The starting design is an 83-residue minibinder that lays two helices against its target, 2-amino-4-hydroxy-6-hydroxymethyldihydropteridine diphosphokinase from the Terrabacteria group. All structures and outcomes here are computed predictions, untested by experiment.

Target: MLVGLGSNVGDRLAHLREAVDGLRSVLRHIEVSHVYETSPVGVLTQPTFLNAAVRGETTEGPQRLFCWAKSLEFAAGRRPGPRLGPRQLDLDIIAFGDLVVATPRLHIPHAAFAERGFVLAPLADLAPDLVLPGAEATVSTLARQVGHAGIERAYPPESLSAPG

Starting design: DEKEERKEIIKNAIEELKEWWRESDGDDEEDFNFLLASFVKIFRRRGQSRWFFEYAKEYLEENDDDDEEARKLIKSLIKLLKQ

In silico complex, binder last:
């Protein structure tokens, strides 16, 4: 499965590290992408994001994993606000094998992933040849098609496994 | 300071949990219970249970009438943390 990570408030890198650490409780054989600095979507006056992705294996169902991800966001200090506003931590389930889920709270594959460079760039580090359900091309092809404007590599994967 | 930062984080988490419950129509009870249990597990693992108990004590002693949903959630989380 693939999880997208984002943060644009406070110590952004620390928030991503805490997210990866929290995901180790429910995912095995974790692989982490490069960390990218990206321009915000929506409220354009907000700070830039750090974005990354995680690949791993789980025995949990998609609903339980979604709840775990939400709990991590809440524990990071998520504040009520605009859907695309500043976030201490944002976790999105991008893919869960070949499953297609469409509930009021959960869409897998993540809606609009094929249009978002800040999602596709870190995914291409982990699964460049993957074709997600409903996609017309591989992750790497989609990433090239969307382009890299406002997306830059900032830190190596090891930065999210910092020994402390 | 750290105590005030922890209080704000916990306060915001309670508000998010309330909104989650309001947006559900009662058919999501199993998922909501798992969400609460997951939240407690994360707090426990990070050594933050003490901060939650301090927040909860102050909240339940001071706010006895305005937010029954928050009071119910706080009591549920206390129960889970003591398990």
């Amino acid at each position: 499965m693939l999880v997208g990570l984002g943060s644009n408030v406070g110590d952004r890198l620390a928030h991503l590290r805490e997210a990866v650490d929290g995901l180790r409780s429910v995912l095995r054989h974790i692989e982490v992408s490069h960390v990218y600095e990206t321009s915000p979507v929506g409220v354009l006056t907000q700070p830039t994001f750090l974005n990354a992705a995680v690949r791993g294996e789980t025995t949990e169902g998609p609903q339980r994993l979604f709840c775990w991800a939400k709990s991590l966001e809440f524990a990071a200090g998520r504040r009520p606000g605009p859907r695309l506003g500043p976030r201490q931590l944002d976790l999105d389930i991008i893919a869960f094998g070949d499953l297609v889920v469409a509930t009021p709270r959960l869409h897998i594959p993540h809606a609009a992933f094929a249009e978002r460079g800040f999602v596709l760039a870190p995914l291409a580090d982990l699964a460049p040849d993957l074709v997600l359900p409903g996609a017309e091309a591989t992750v790497s092809t989609l990433a090239r098609q969307v382009g890299h404007a406002g997306i830059e590599r900032a830190y190596p994967p090891e930065s999210l496994s910092a020994p402390g | 300071d750290e105590k005030e930062e922890r209080k704000e984080i916990i306060k915001n988490a309670i508000e998010e949990l309330k909104e989650w419950w309001r947006e559900s129509d009662g058919d999501d009870e199993e998922d909501f219970n798992f969400l609460l249990a997951s939240f407690v597990k994360i707090f426990r693992r990070r050594g933050q249970s003490r901060w939650f108990f301090e927040y909860a004590k102050e909240y339940l002693e001071e706010n006895d009438d305005d937010d029954e949903e928050a009071r119910k959630l706080i009591k549920s989380l206390i129960k889970l943390l003591k398990q």

The binder's first helix gathers Ala13, Glu16 and Leu17 around the target's Phe74 and reaches the loop beyond it, while Trp20 meets the target's Arg105. Its second helix, from Asp31 to Arg45, runs along the target helix bearing Cys67, Trp68, Ser71 and Ala75. Each mutant is made from, and compared with, the best design so far, called the template.

Swapping Glu16 to Arg, in the first helix, leaves the ranking about the same. Glutamate lies against the target's Phe74 and Arg78. Arginine keeps Phe74 and reaches Pro80, but brings positive charge close to Arg78, which may cancel any gain. Glu16 stays.

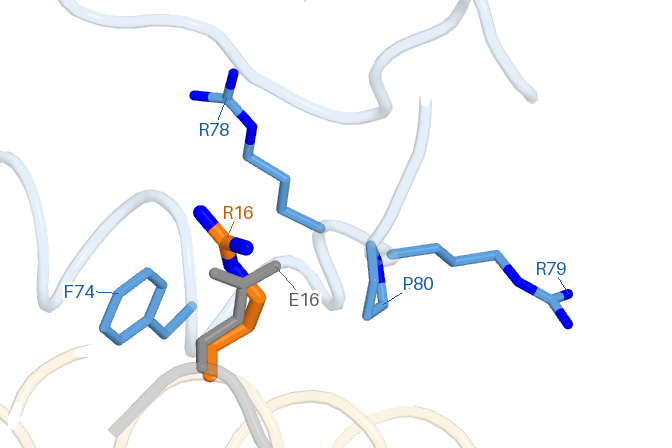
Glu16 to Arg beside the target's Phe74, Arg78, Arg79 and Pro80, with the old side chain gray, the new one orange and target residues blue. Each close-up shows one of several predicted models, with close polar atoms joined by dashes; the description keeps to bonds found in a majority of the models.

The mutant with Arg46 to Leu, at the end of the second helix, ranks far worse. Arginine only grazes the target's Glu18, Leu72 and Ala75, yet with leucine no reliable placement is found. Such light contacts hardly explain the drop, though positive charge near Glu18 may matter.

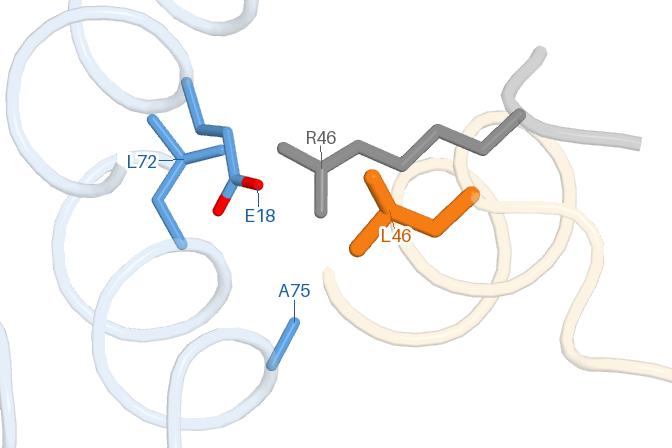
Arg46 to Leu, with the target's Glu18, Leu72 and Ala75.

Changing Leu17 to Met ranks better, and this mutant becomes the template. Both side chains rest against the target's Phe74, so the contacts give no clear reason. Unbranched, flexible methionine may fit the aromatic ring more comfortably.

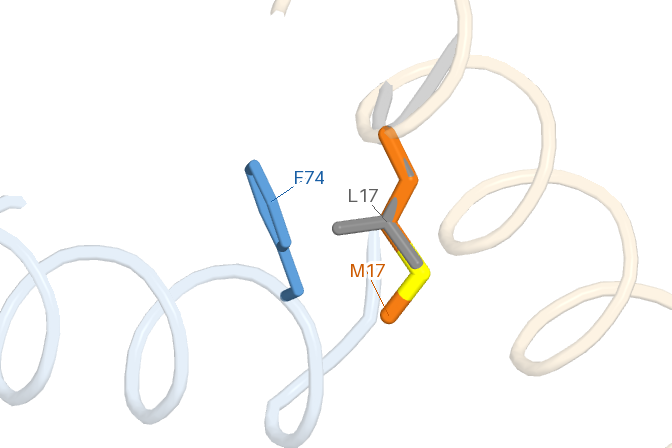
Leu17 to Met next to the target's Phe74.

Together, Glu8 to Trp and Ile42 to Tyr rank far worse, leaving the binder's position uncertain. Glu8 merely brushes the target's Pro80, whereas Ile42 sits among its Trp68, Ser71 and Leu72. Tyrosine could crowd that site, but the effect of the bulky tryptophan cannot be separated out.

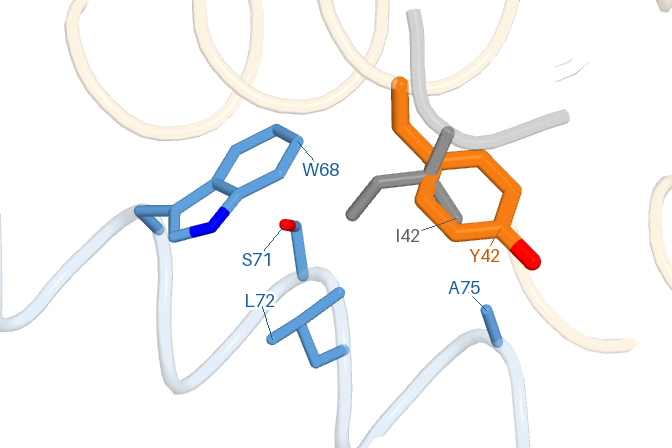
Ile42 to Tyr among the target's Trp68, Ser71, Leu72 and Ala75.

With Arg45 to His, the ranking hardly moves. This second-helix position trades a hydrogen bond to the target's Ser25 for one to its Asp21, and the binder's Glu8 gains a salt bridge with the target's Arg79. One polar link seems to serve about as well as the other, and Arg45 remains.

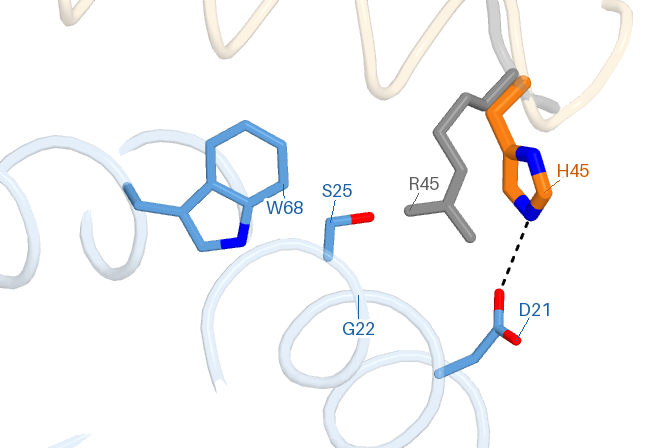
Arg45 to His near the target's Asp21, Gly22, Ser25 and Trp68.

Pairing Asp27 to Met with Ser38 to Thr ranks worse. Asp27, in a binder loop, has no lasting target contact, and methionine only skims the target's Gln63, Phe66 and Cys67. Thr38 keeps serine's contact with the target's Trp68 and adds Ser71. However, the target's Arg105 loses its hydrogen bond with Trp20 and salt bridge with Asp28, which may outweigh gains elsewhere.

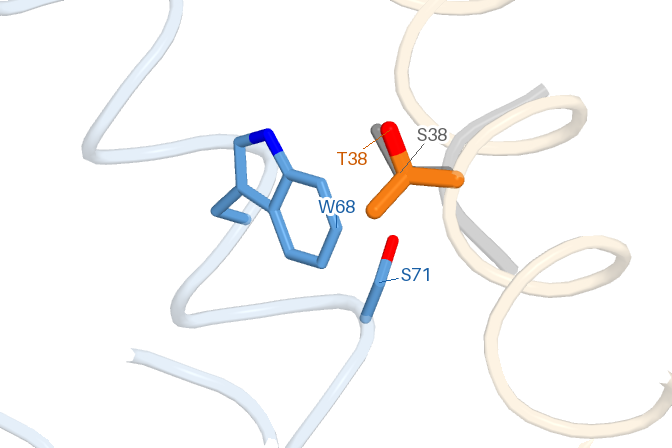
Ser38 to Thr, with the target's Trp68 and Ser71.

The mutant carrying Leu35 to Thr and Arg45 to Leu also ranks worse. In the second helix, the shorter Thr35 retains leucine's contacts with the target's Lys70, Ser71 and Phe74 but no longer reaches Cys67. Leu45 cannot make arginine's hydrogen bond to the target's Ser25. Either loss could contribute, as could polar links lost at the target's Arg105.

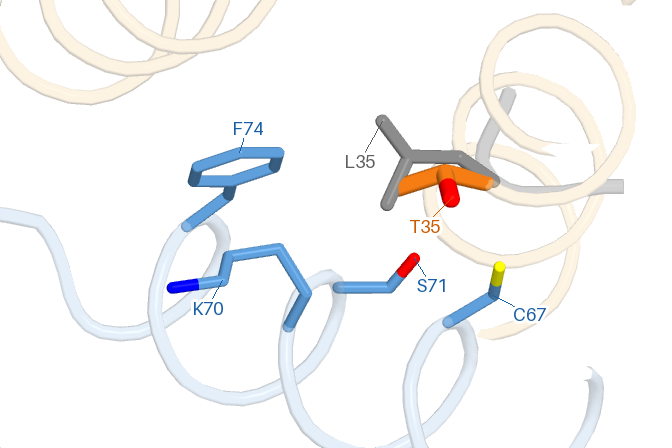
Leu35 to Thr facing the target's Cys67, Lys70, Ser71 and Phe74.

Combining Asp31 to Glu with Ser38 to Thr ranks better and gives a new template. Position 31 still touches the target's Cys67 and position 38 its Trp68, which the binder's Phe34 now meets too. Slightly larger side chains may fill this stretch more snugly. Since Thr38 also appears in a mutant that ranks worse, the accompanying swap evidently matters, and neither earns sole credit here.

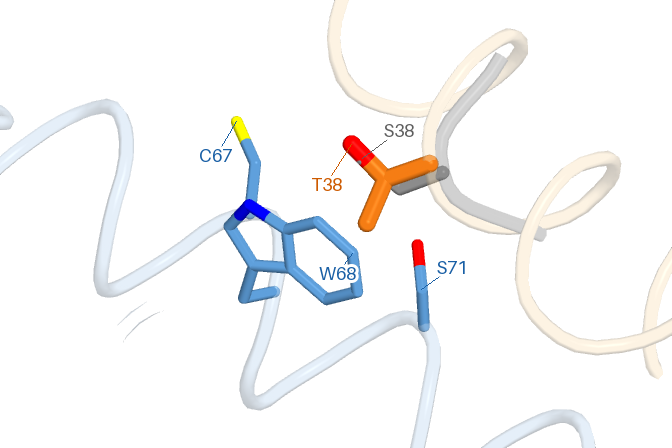
Ser38 to Thr alongside the target's Cys67, Trp68 and Ser71.

Glu19 to Asp with Arg46 to Leu ranks far worse. Neither acid at position 19 holds a steady target contact. Arg46 in this template hydrogen-bonds to the backbone of the target's Glu18, while leucine just brushes Ala75, and the binder's Lys41 loses the target's Trp68. Because Leu46 alone causes a large drop in an earlier template, it is the likelier cause.

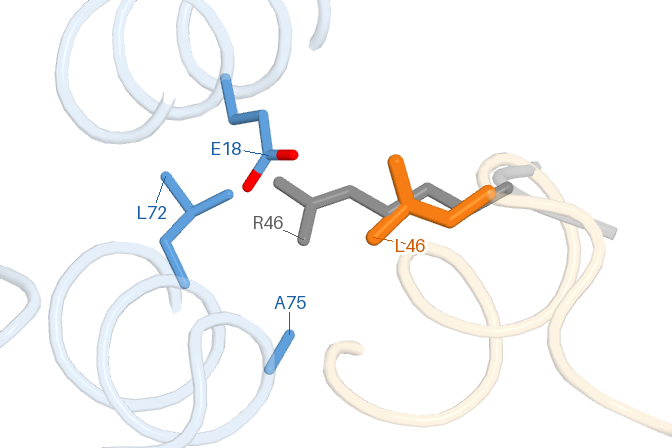
Arg46 to Leu beside the target's Glu18, Leu72 and Ala75.

The single swap Ile42 to Ala ranks far worse, with no dependable model of the complex. Isoleucine fills the space by the target's Trp68, Ser71 and Leu72. Alanine's methyl group is probably too small to cover this largely hydrophobic patch.

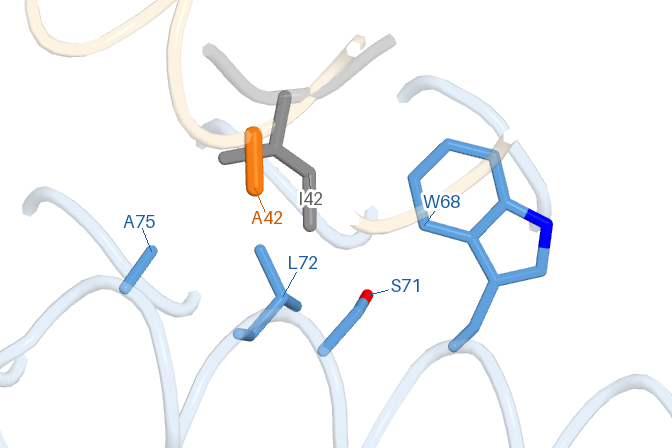
Ile42 to Ala, with the target's Trp68, Ser71, Leu72 and Ala75.

Making Glu16 to Leu and Phe34 to Val together ranks far worse. Leu16 extends glutamate's contact with the target's Phe74 to Arg78, Arg79 and Pro80. Val34 keeps the target's Arg64 and Cys67 but loses Trp68, and Glu31 parts from Cys67. Losing the aromatic ring may be the cost, though neither swap is tested alone. Wider contact does not guarantee a better design.

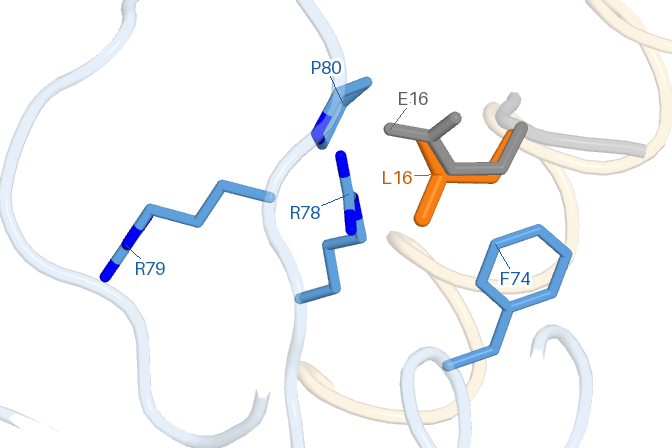
Glu16 to Leu against the target's Phe74, Arg78, Arg79 and Pro80.

When Glu31 to Lys joins Phe39 to Val, the mutant ranks far worse and has no trustworthy docking position. The first swap reverses a charge beside the target's Cys67, in a region that also holds its positive Arg64 and Lys70. The second removes a ring lying against the target's Phe74 and Ala75. Repulsion, lost packing or both may be responsible.

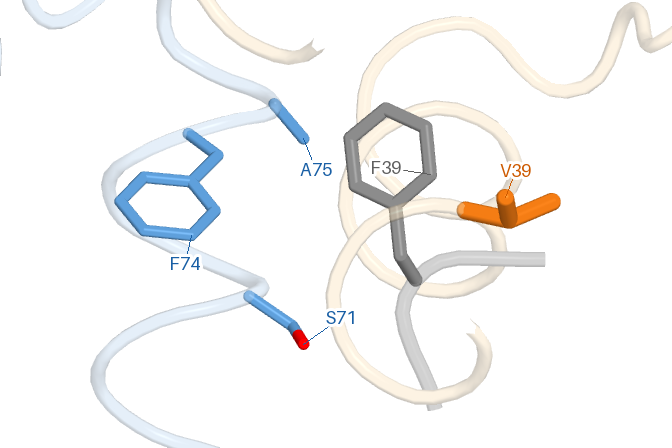
Phe39 to Val, with the mutant laid onto the template's pose near the target's Ser71, Phe74 and Ala75.

Phe34 to Asp plus Arg45 to Tyr likewise ranks far worse, and the binder's placement becomes doubtful. Phe34 covers the target's Arg64, Cys67 and Trp68, a surface that a small, charged aspartate probably suits poorly. Tyrosine also replaces the arginine bonded to the target's Ser25, so the cause remains unresolved.

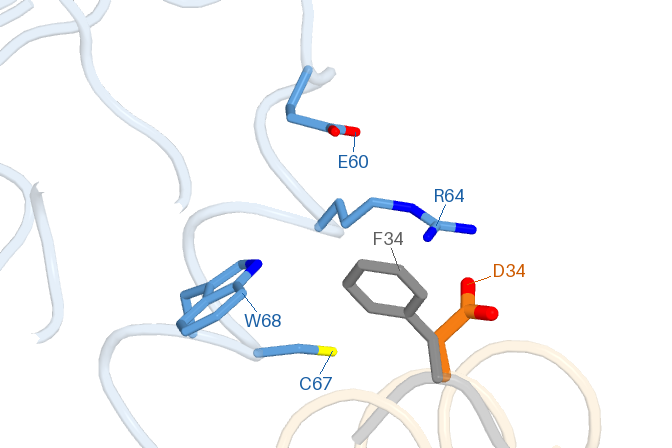
Phe34 to Asp near the target's Glu60, Arg64, Cys67 and Trp68.

A mutant with Phe34 to Leu and Ile42 to Phe ranks far worse, although both positions stay hydrophobic. Leu34 gives up the target's Trp68 and picks up Gln63, while Phe42 adds Ala75 to isoleucine's contacts. The binder shifts, gaining salt bridges along its first helix but losing Trp20's and Glu31's contacts with the target's Cys67. Side-chain shape appears to matter as well as hydrophobicity.

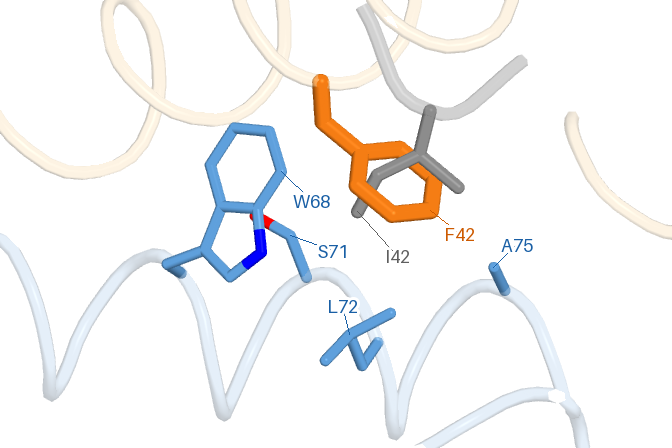
Ile42 to Phe among the target's Trp68, Ser71, Leu72 and Ala75.

Introducing Glu16 to Ser and Phe39 to Thr ranks better, making this mutant the template. Ser16 stays against the target's Phe74 and adds a hydrogen bond to the backbone of Arg78. Thr39 gives up the ring's contacts with the target's Phe74 and Ala75, but keeps the backbone hydrogen bond to Ser71 and adds a side-chain bond to it. The binder's Glu15 and Glu19 now reach the target's Pro80, and Glu19 bonds to the backbone of Gly81. Small hydroxyl side chains may let the binder settle closer to this loop, despite some contacts lost elsewhere, but their separate effects are unknown.

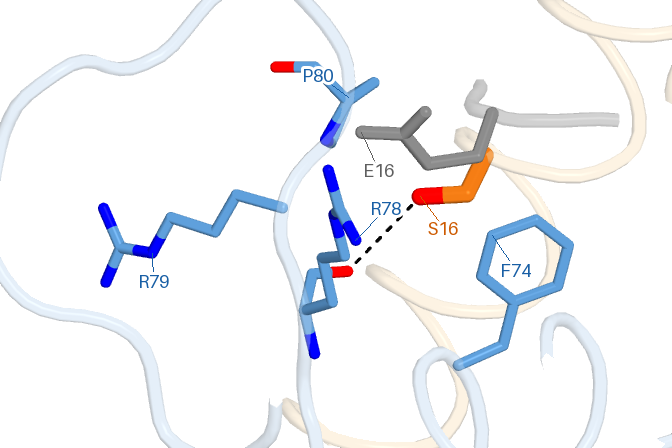
Glu16 to Ser, with the target's Phe74, Arg78, Arg79 and Pro80.

This design, carrying Ser16, Met17, Glu31, Thr38 and Thr39, is the best overall. It ranks far better than the start, and its interface is predicted with confidence.

Final design: DEKEERKEIIKNAIESMKEWWRESDGDDEEEFNFLLATTVKIFRRRGQSRWFFEYAKEYLEENDDDDEEARKLIKSLIKLLKQ

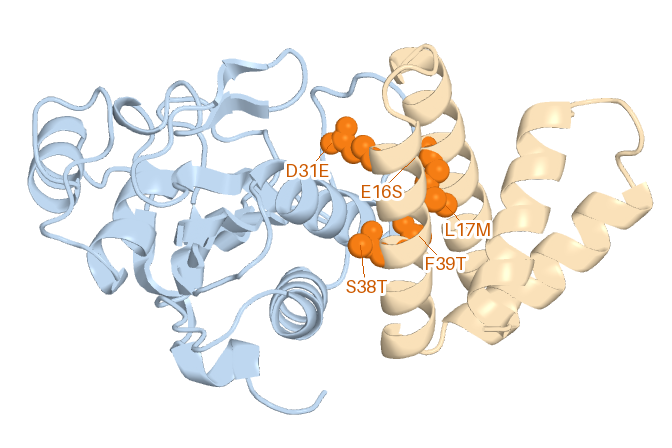
The final complex, with the target pale blue, the binder pale orange and side chains that differ from the start as orange spheres.

Against this target, the predictions favor a closely fitted hydrophobic center. They prefer Met17 to leucine at the target's Phe74, and medium-sized Ile42 by its Trp68 and Leu72. Phe34 and Leu35, covering the target's Cys67 and its neighbors, look worth keeping, although they are changed only in paired swaps.

Around that center, the favored side chains are polar. Ser16 bonds to the target's loop backbone and Thr38 and Thr39 to its Ser71, while Glu31 lies by its Cys67, all adopted through paired swaps. In the final model, Arg45 and Arg46 form salt bridges with the target's Asp21 and Glu18, respectively, though histidine at 45 does about as well in an earlier template.

The predictions argue most clearly against leucine at 46 and alanine at 42. With less certainty, they discourage aromatic bulk at 42, smaller side chains at 34 or 35, leucine at 45, and lysine at 31 combined with valine at 39.